Mutating a minibinder against a Clostridium tetratricopeptide repeat protein

The binder covered a largely helical face of a tetratricopeptide repeat protein from Clostridium. That surface ran from a hydrophobic patch bordered by basic side chains to a stretch rich in tyrosine and phenylalanine, with acidic residues at its far edge.

Target sequence: MKNALEIDSKHFRILFNMGVFNKKLGNLDLAEEYYKKSIEENPYYPYSYLNYAVMYRAKEDYKRAIEIINKGIEENEDEGFLYYNRACFYVAINELDLALEDVLKSIELNDFFEDYMKKDEELDGIRNLEKYKKMF

Starting binder, 90 residues: RRRRSRSRRRRRRLSLRARPHYVAYGEDDADFLFDVLKEAGGELLAAFLSISEPAQEEIFARIWDNPDMTPDEAEAMIREVIRESRRRRR

Folding the sequences together gives this model.
Amino acid sequence: MKNALEIDSKHFRILFNMGVFNKKLGNLDLAEEYYKKSIEENPYYPYSYLNYAVMYRAKEDYKRAIEIINKGIEENEDEGFLYYNRACFYVAINELDLALEDVLKSIELNDFFEDYMKKDEELDGIRNLEKYKKMF
Amino acid sequence: RRRRSRSRRRRRRLSLRARPHYVAYGEDDADFLFDVLKEAGGELLAAFLSISEPAQEEIFARIWDNPDMTPDEAEAMIREVIRESRRRRR
Repeated sequence: MKNALEIDSKHFRILFNMGVFNKKLGNLDLAEEYYKKSIEENPYYPYSYLNYAVMYRAKEDYKRAIEIINKGIEENEDEGFLYYNRACFYVAINELDLALEDVLKSIELNDFFEDYMKKDEELDGIRNLEKYKKMF
Repeated sequence: RRRRSRSRRRRRRLSLRARPHYVAYGEDDADFLFDVLKEAGGELLAAFLSISEPAQEEIFARIWDNPDMTPDEAEAMIREVIRESRRRRR
């Protein structure tokens, strides 16, 4: 038995790829529209939220980027890279305790992120926290 | 024509989806299409941009359905979809 979601699962990825393609061309408004359409068709595809949020990070609109990632996390609670990226956004707005919480969550979900985080300059702001120093 | 099994790079990028701050997570298919259009010259990219959104989506759908598609096969398919799209103008 096939259902509409099974058929739609390819179309949301096609819409996502249209977003990536248009971003590579510099057509940022169209890229955003395609990411939004991909989310409408499949709210459980975490990469659409990431790429959408990153567009607002590029504009230094970190509050909007965090709002988008929050929606992605609501629908994809076990995707470590969403927490990792939200941590970077939190550092950018000086929410350092929240950033550390998200880094720890990302490592809990996938220990790959620990070594990556230690070298990532975007997270330098958390390294002076007492909790960070006790754990790393 | 029998080079369809040579799409190694696309699968490697998907297996690395754990990249923590990938500024734009790119599906290999979008990168593949972009590279094909650029290597074929500016005329094919311009033609691709001139056709309807459904026709552009058809091209992505065919790439998605054939992860082993070679660049030569993709170029030929793109030219065919463009020709069909222009023939079906309303």

All structures and outcomes here were computed, not measured. Each design added mutations to the best binder so far, called the baseline, and was compared with it.

The first design was Y25H/F60I. Binder Tyr25 had rested on target Phe16 and Tyr47, with a backbone hydrogen bond to Asn51, while binder Phe60 covered target Asn17, Met18 and Phe21. The pair was predicted to weaken binding greatly. His25 kept only target Tyr47, and Ile60 reached Ile14 but lost Phe21. Losing aromatic packing may have been costly, though the two effects could not be separated.

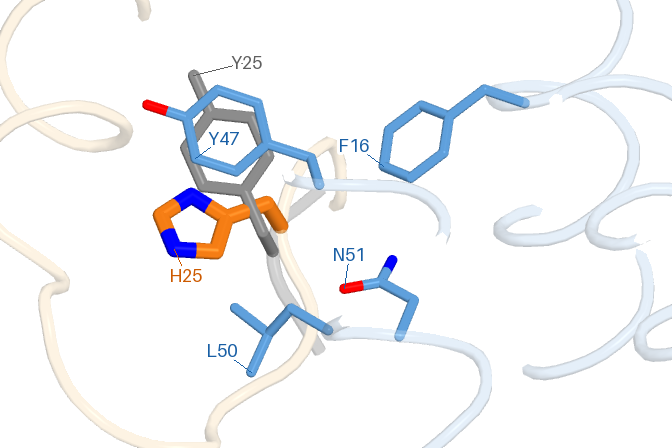
Y25H beside target Phe16, Tyr47, Leu50 and Asn51, with the old side chain gray, the new one orange and target residues blue. Only one of the repeated predictions is pictured each time, with dashes for its possible hydrogen bonds; only those that persist from model to model count as bonds in the text.

A18E/D29E changed binder Ala18, a loop residue with no stable contact, and Asp29, which grazed target Asn17. The complex was expected to form less readily. Glu18 only brushed target Phe112 and Glu29 stayed at the fringe of Asn17, so the contacts did not explain the decline.

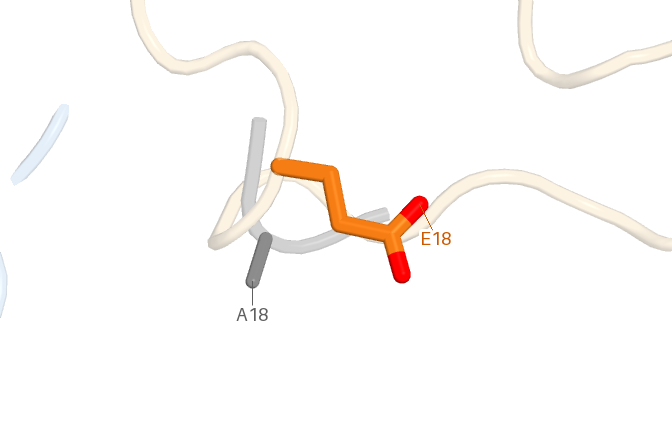
A18E, with the old binder laid onto the new pose and no target residue near enough to draw.

E27N/D65N neutralized two binder acids: Glu27, which lightly touched target Asn17 and Val20, and Asp65, which formed a salt bridge with target Lys10. Predicted binding moved downward. Asn27 settled against target Val20, but Asn65 scarcely reached Lys10. The lost charge pair was a plausible contributor.

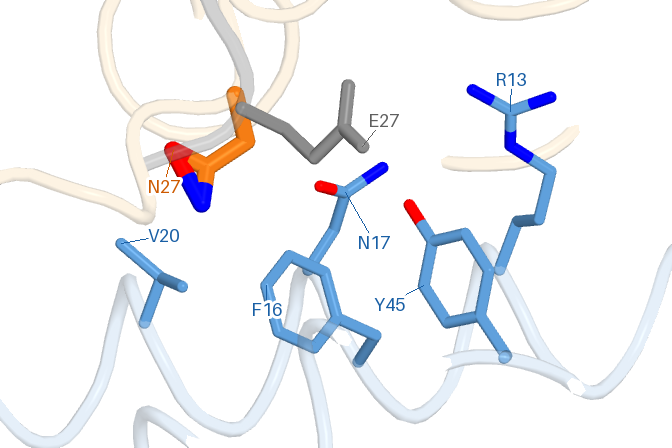
E27N among target Arg13, Phe16, Asn17, Val20 and Tyr45.

D31Y/Q56K replaced binder Asp31, salt-bridged to target Lys24, and Gln56, which lay against target Met18. The modeled complex was essentially unaffected. Tyr31 still leaned on target Lys24, and Lys56 on Met18. The salt bridge seemed dispensable, perhaps because a ring can pack along a lysine's hydrocarbon stem.

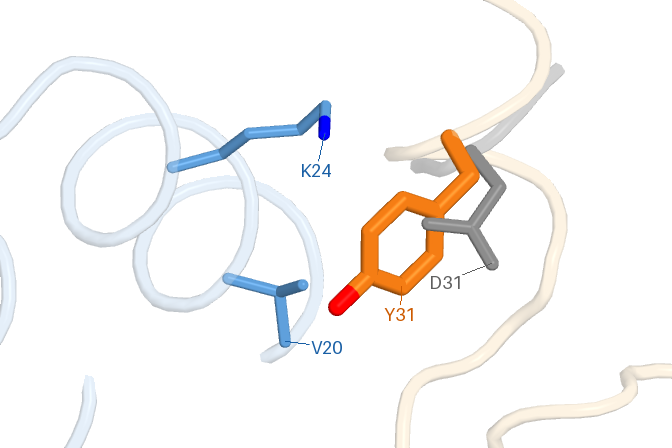
D31Y near target Val20 and Lys24.

Y25D/F34E put acids in place of binder Tyr25, on target Phe16 and Tyr47, and Phe34, on target Phe21, Lys24 and Leu25. This left predicted binding about the same. Asp25 kept target Tyr47, paired with Arg13 and hydrogen-bonded to Tyr45, while Glu34 paired with target Lys24. New salt bridges may have offset the lost packing.

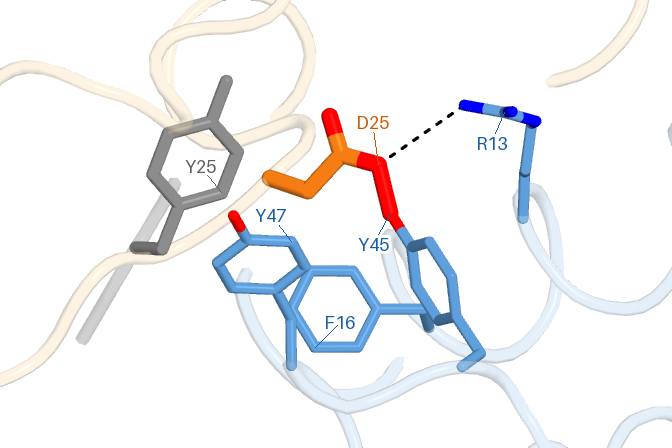
Y25D with target Arg13, Phe16, Tyr45 and Tyr47, the old binder laid onto the new pose.

R19Y/A61S altered binder Arg19, which had no lasting contact, and Ala61, which sat on target Ile14. The complex was predicted to form more readily, and this design became the baseline. Ser61 hydrogen-bonded to target Lys10, while Tyr19 only skimmed Tyr116. Binder Phe60 also gained target Ile14, and binder Leu14 reached target Tyr47, although binder Pro20 lost its backbone bond to target Asn85. A small hydroxyl plausibly suited the lysine at the patch's edge, but neither mutation was tested alone.

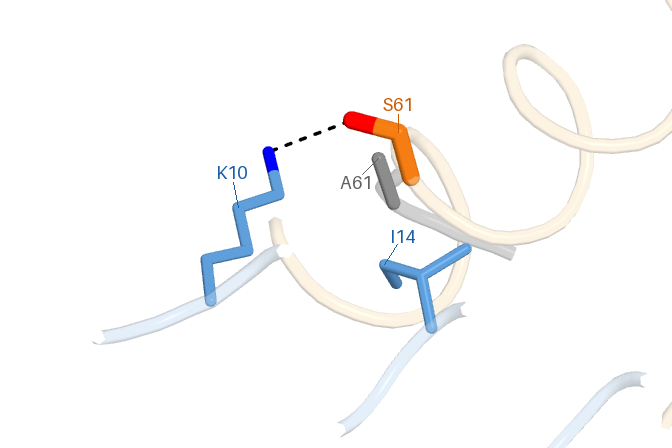
A61S next to target Lys10 and Ile14.

In Y22H/E27K/Q56R, binder Tyr22 had been resting on target Val54, Glu27 on target Phe16 and Asn17, and Gln56 loosely near target Met18 and Tyr34. Computed binding moved sharply downward. The binder shifted, with His22 reaching target Arg57, Asn85, Cys88 and Glu122, Arg56 lying on Met18, and Lys27 finding no stable partner. Binder Glu53 and Glu57 lost their polar links to target Lys37 and His11, so the new loop contacts apparently came at the expense of established ones.

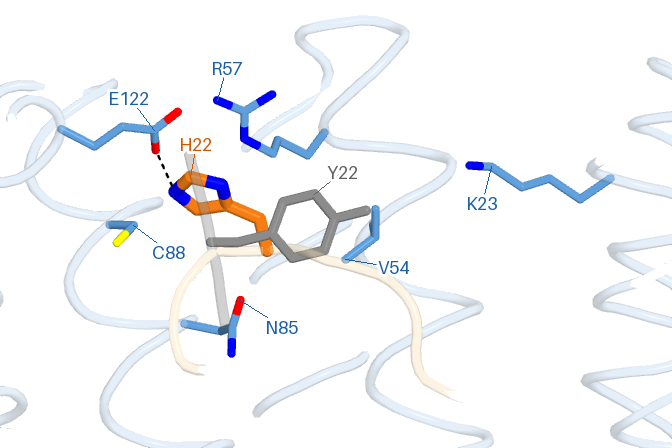
Y22H amid target Lys23, Val54, Arg57, Asn85, Cys88 and Glu122.

D29I/Q56E changed two peripheral binder residues, Asp29 near target Asn17 and Gln56 near target Met18 and Tyr34. When it was modeled, the complex was severely destabilized. The binder could not be placed reliably, leaving no contacts from which to infer a cause.

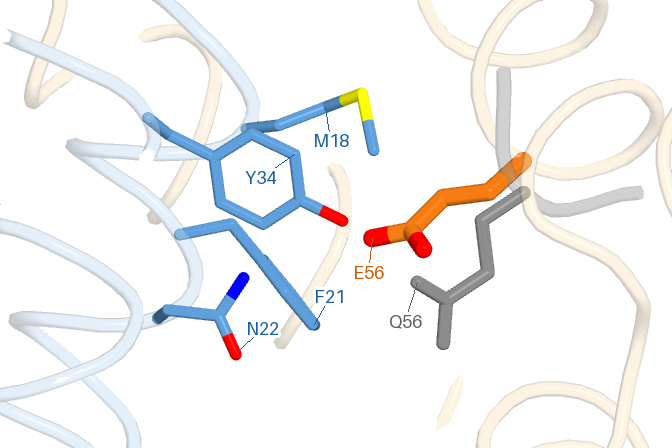
Q56E with target Met18, Phe21, Asn22 and Tyr34.

Y25F/L45M involved binder Tyr25, by then only grazing target Asn51, and Leu45, which met target Leu25. These mutations left predicted binding roughly unchanged. Phe25 lay against target Tyr47 and Phe81, and Met45 kept Leu25. Both swaps were conservative, which probably explained the tolerance.

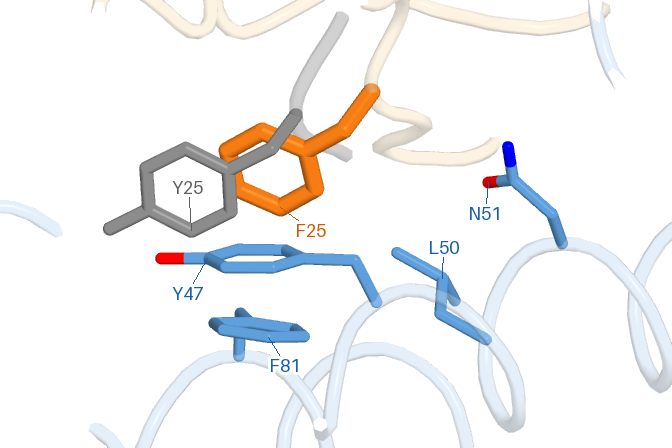
Y25F beside target Tyr47, Leu50, Asn51 and Phe81.

A24F/W64D replaced binder Ala24, on target Leu50, and Trp64, which spanned target Lys10, Arg13 and Ile14. The complex was expected to form about as readily as before. Phe24 held no stable contact, while Asp64 kept target Ile14 and formed a salt bridge with Arg13. At this basic rim, charge pairing may have stood in for the large ring.

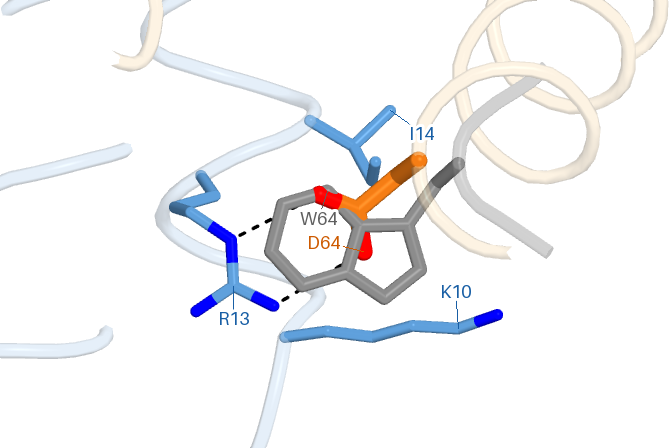
W64D facing target Lys10, Arg13 and Ile14.

P20K/G26A/W64Y changed binder Pro20 and Gly26, neither in consistent contact, along with Trp64 on target Lys10, Arg13 and Ile14. Predicted binding moved upward, and all three mutations entered the baseline. In a shifted pose, Lys20 formed salt bridges with target Asp120 and Glu122 and a backbone hydrogen bond to Tyr116. Ala26 nestled against target Phe16 and Tyr47, its backbone bonding to Asn17, and Tyr64 retained Lys10 and Arg13. The lysine complemented the acidic edge, and alanine favors a helix more than glycine does, so either could have contributed.

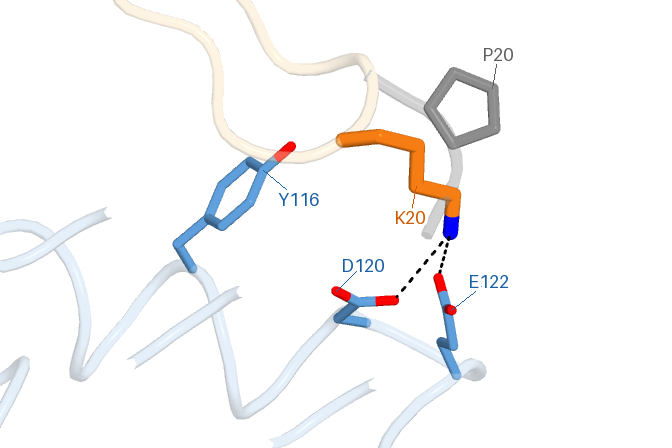
P20K with target Tyr116, Asp120 and Glu122, the old binder laid onto the new pose.

Y22Q/E53P altered binder Tyr22, now on target Leu50, and Glu53, which packed against and hydrogen-bonded to target Tyr34. The modeled complex was destabilized. Gln22 only brushed target Asn51 and Val54, and Pro53 only brushed Met18 and Tyr34. Proline could not keep the hydrogen bond and may also have strained its helix.

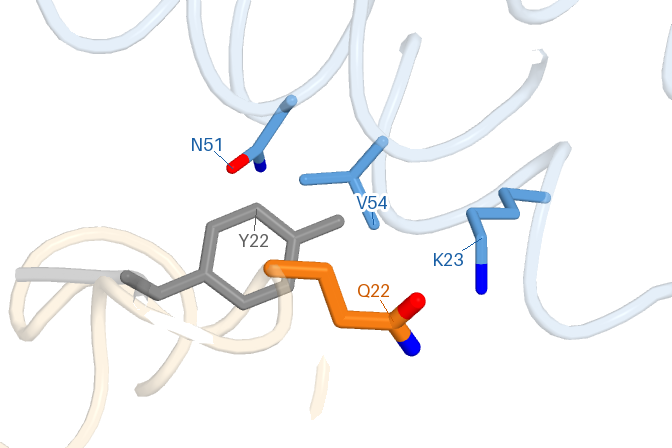
Y22Q near target Lys23, Asn51 and Val54, the old binder laid onto the new pose.

E27L/D65Y replaced binder Glu27, which now lay on target Phe16 and Val20 and hydrogen-bonded to Asn51, and Asp65, the partner of target Lys10. This was predicted to weaken binding markedly. Leu27 made no lasting contact, and Tyr65 traded the salt bridge for packing on target Lys10 and a hydrogen bond to Asp8. Binder Ala26 and Ala30 also lost their backbone bonds to target Asn17, suggesting that their helix had become less well seated.

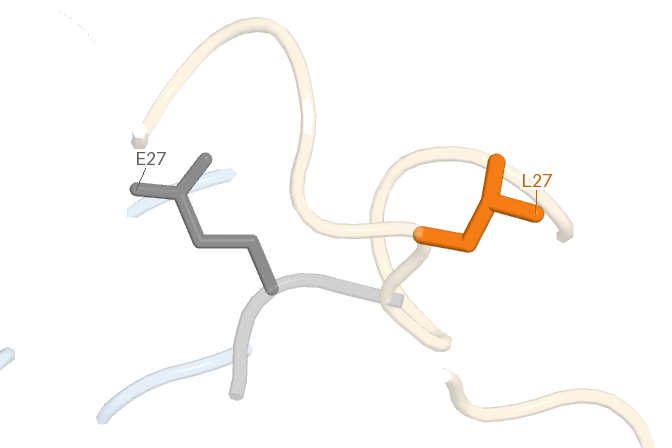
E27L, with the old binder laid onto the new pose and no target residue within drawing range.

A18V/A30K enlarged two binder alanines. Ala18 had touched target Tyr116 and bonded to it through the backbone, while Ala30 sat against target Asn17, Val20 and Phe21. The complex was predicted to form far less readily. No trustworthy pose emerged, so crowding at the closely packed position 30 was only a guess.

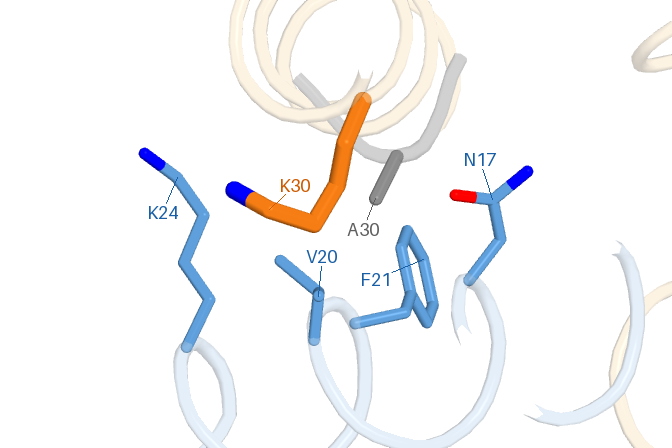
A30K with target Asn17, Val20, Phe21 and Lys24.

A30K/L45M again replaced binder Ala30, on target Asn17, Val20 and Phe21, this time with Leu45, on target Leu25. Modeled binding moved steeply downward. Met45 kept its contact, but Lys30 held only target Val20, and the backbone bonds from binder positions 26 and 30 to target Asn17 were gone. Since L45M had appeared in a neutral design earlier, the likelier cause was a lysine too long for the site.

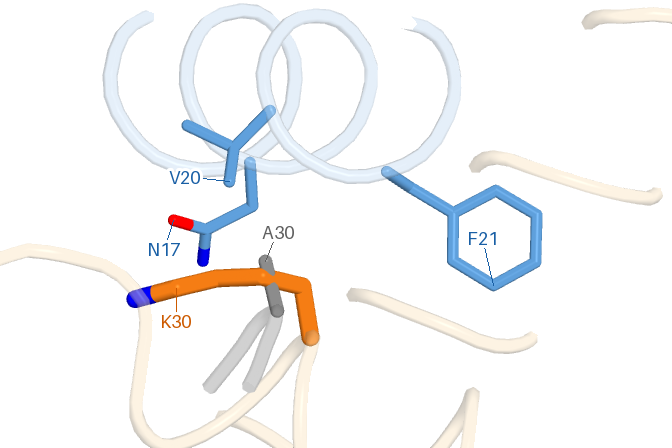
A30K against target Asn17, Val20 and Phe21.

L33F/F60L/D65E changed binder Leu33, on target Phe21, Phe60, across target Ile14, Asn17, Met18 and Phe21, and Asp65, paired with target Lys10. The computed complex was strongly destabilized. Phe33 and Glu65 preserved their predecessors' contacts, whereas Leu60 lost target Ile14 and Phe21. Binder Ala30 also slipped off target Phe21. As with isoleucine, an aliphatic residue at position 60 seemed unable to span the patch, though the other mutations may have added to the loss.

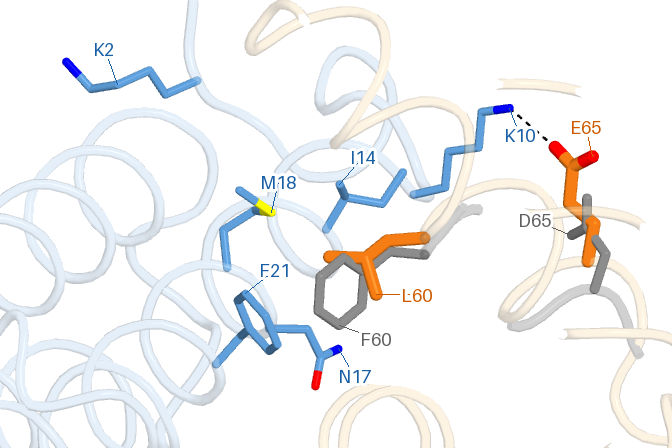
F60L and D65E with target Lys2, Lys10, Ile14, Asn17, Met18 and Phe21.

Y22Q/L49Q put glutamines in place of binder Tyr22, on target Leu50, and Leu49, on target Leu25. The pair was predicted to strengthen binding and joined the baseline. Gln22 merely grazed target Tyr47 and Gln49 stayed on Leu25, so the contacts offered no clear reason. The contrast with Y22Q/E53P suggested that proline had been the liability there, without showing which glutamine helped here.

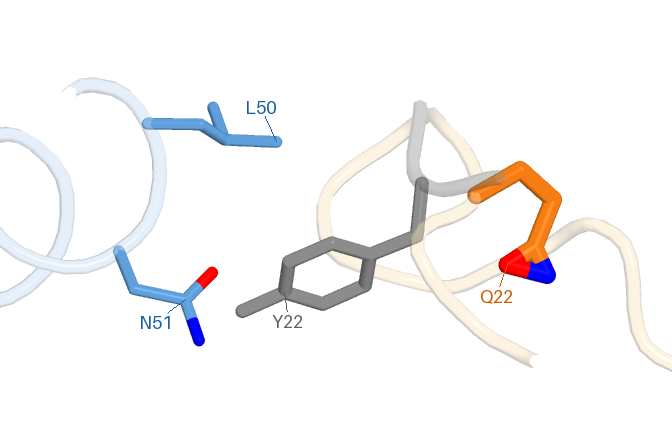
Y22Q beside target Leu50 and Asn51.

In K20N/E27R/Y64M, binder Lys20 had been paired with target Asp120 and Glu122, Glu27 had engaged target Phe16, Val20 and Asn51, and Tyr64 had rested on target Lys10 and Arg13. The complex was expected to form less readily. The pose moved, leaving Asn20 and Arg27 without stable partners, while Met64 kept both basic target residues and added Ile14. Losing the two charged anchors was the likeliest explanation.

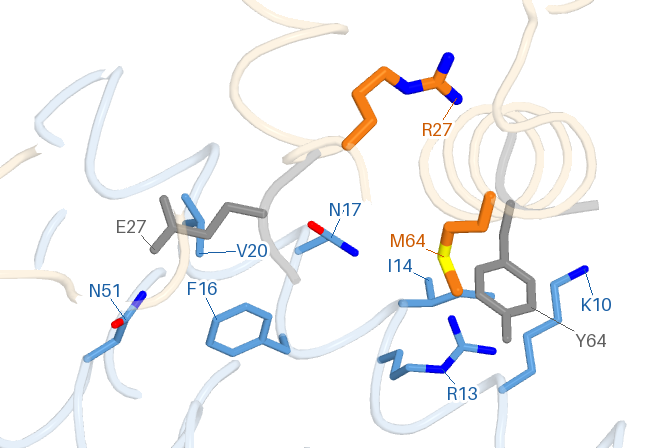
Y64M and E27R with target Lys10, Arg13, Ile14, Phe16, Asn17, Val20 and Asn51.

D31M/F34H replaced binder Asp31, paired with target Lys24, and Phe34, on target Phe21, Lys24 and Leu25. Predicted binding moved neither up nor down to any real extent. Met31 lay along target Lys24, and His34 kept Phe21 and Lys24 but lost Leu25. This edge again appeared to accept varied chemistry.

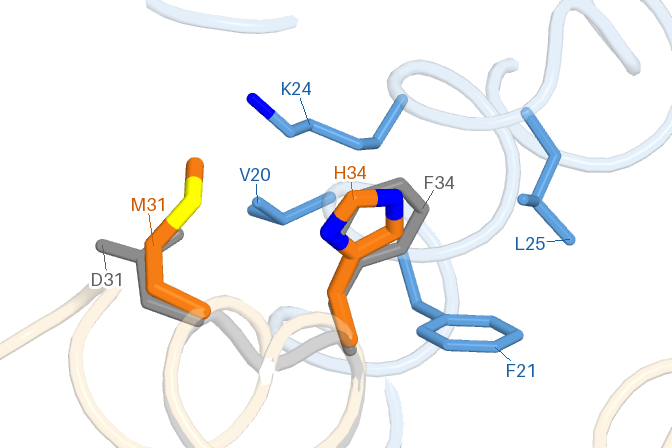
F34H and D31M near target Val20, Phe21, Lys24 and Leu25.

The best design overall carried R19Y/P20K/Y22Q/G26A/L49Q/A61S/W64Y. It had a confidently modeled interface and was predicted to bind far better than the starting binder.

Best binder: RRRRSRSRRRRRRLSLRAYKHQVAYAEDDADFLFDVLKEAGGELLAAFQSISEPAQEEIFSRIYDNPDMTPDEAEAMIREVIRESRRRRR

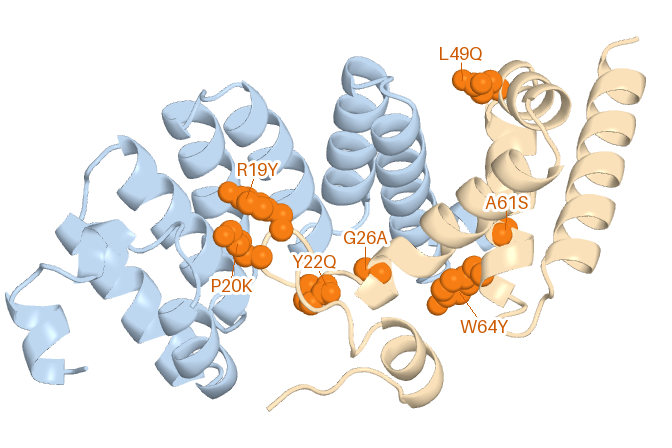
The whole final complex, with the target pale blue, the binder pale orange and the side chains that differ from the start as orange spheres.

The predictions favored a close hydrophobic fit around target Phe21, flanked by complementary charges, although mutations always came in groups and single-position preferences remained inferences. At the center, the favored binder had a phenylalanine at position 60 spanning target Ile14 to Phe21, leucines at 33 and 37, and Phe48. Small alanines at binder positions 26 and 30 appeared to let the helix backbone reach target Asn17. Around that core, the favored arrangement set binder Lys20 against target Asp120 and Glu122, binder Glu27 against target Asn51, binder Ser61 and Asp65 against target Lys10, and binder Glu53 against target Tyr34 and Lys37.

Binder positions 25, 31, 34, 45 and 64 accepted some substitutions with little predicted cost. The predictions argued against lysine at binder position 30, aliphatic residues at 60 and proline at 53. They also favored leaving binder Ala18, Glu27, Asp29 and Asp65 alone, since every design that replaced one of them fell below its baseline.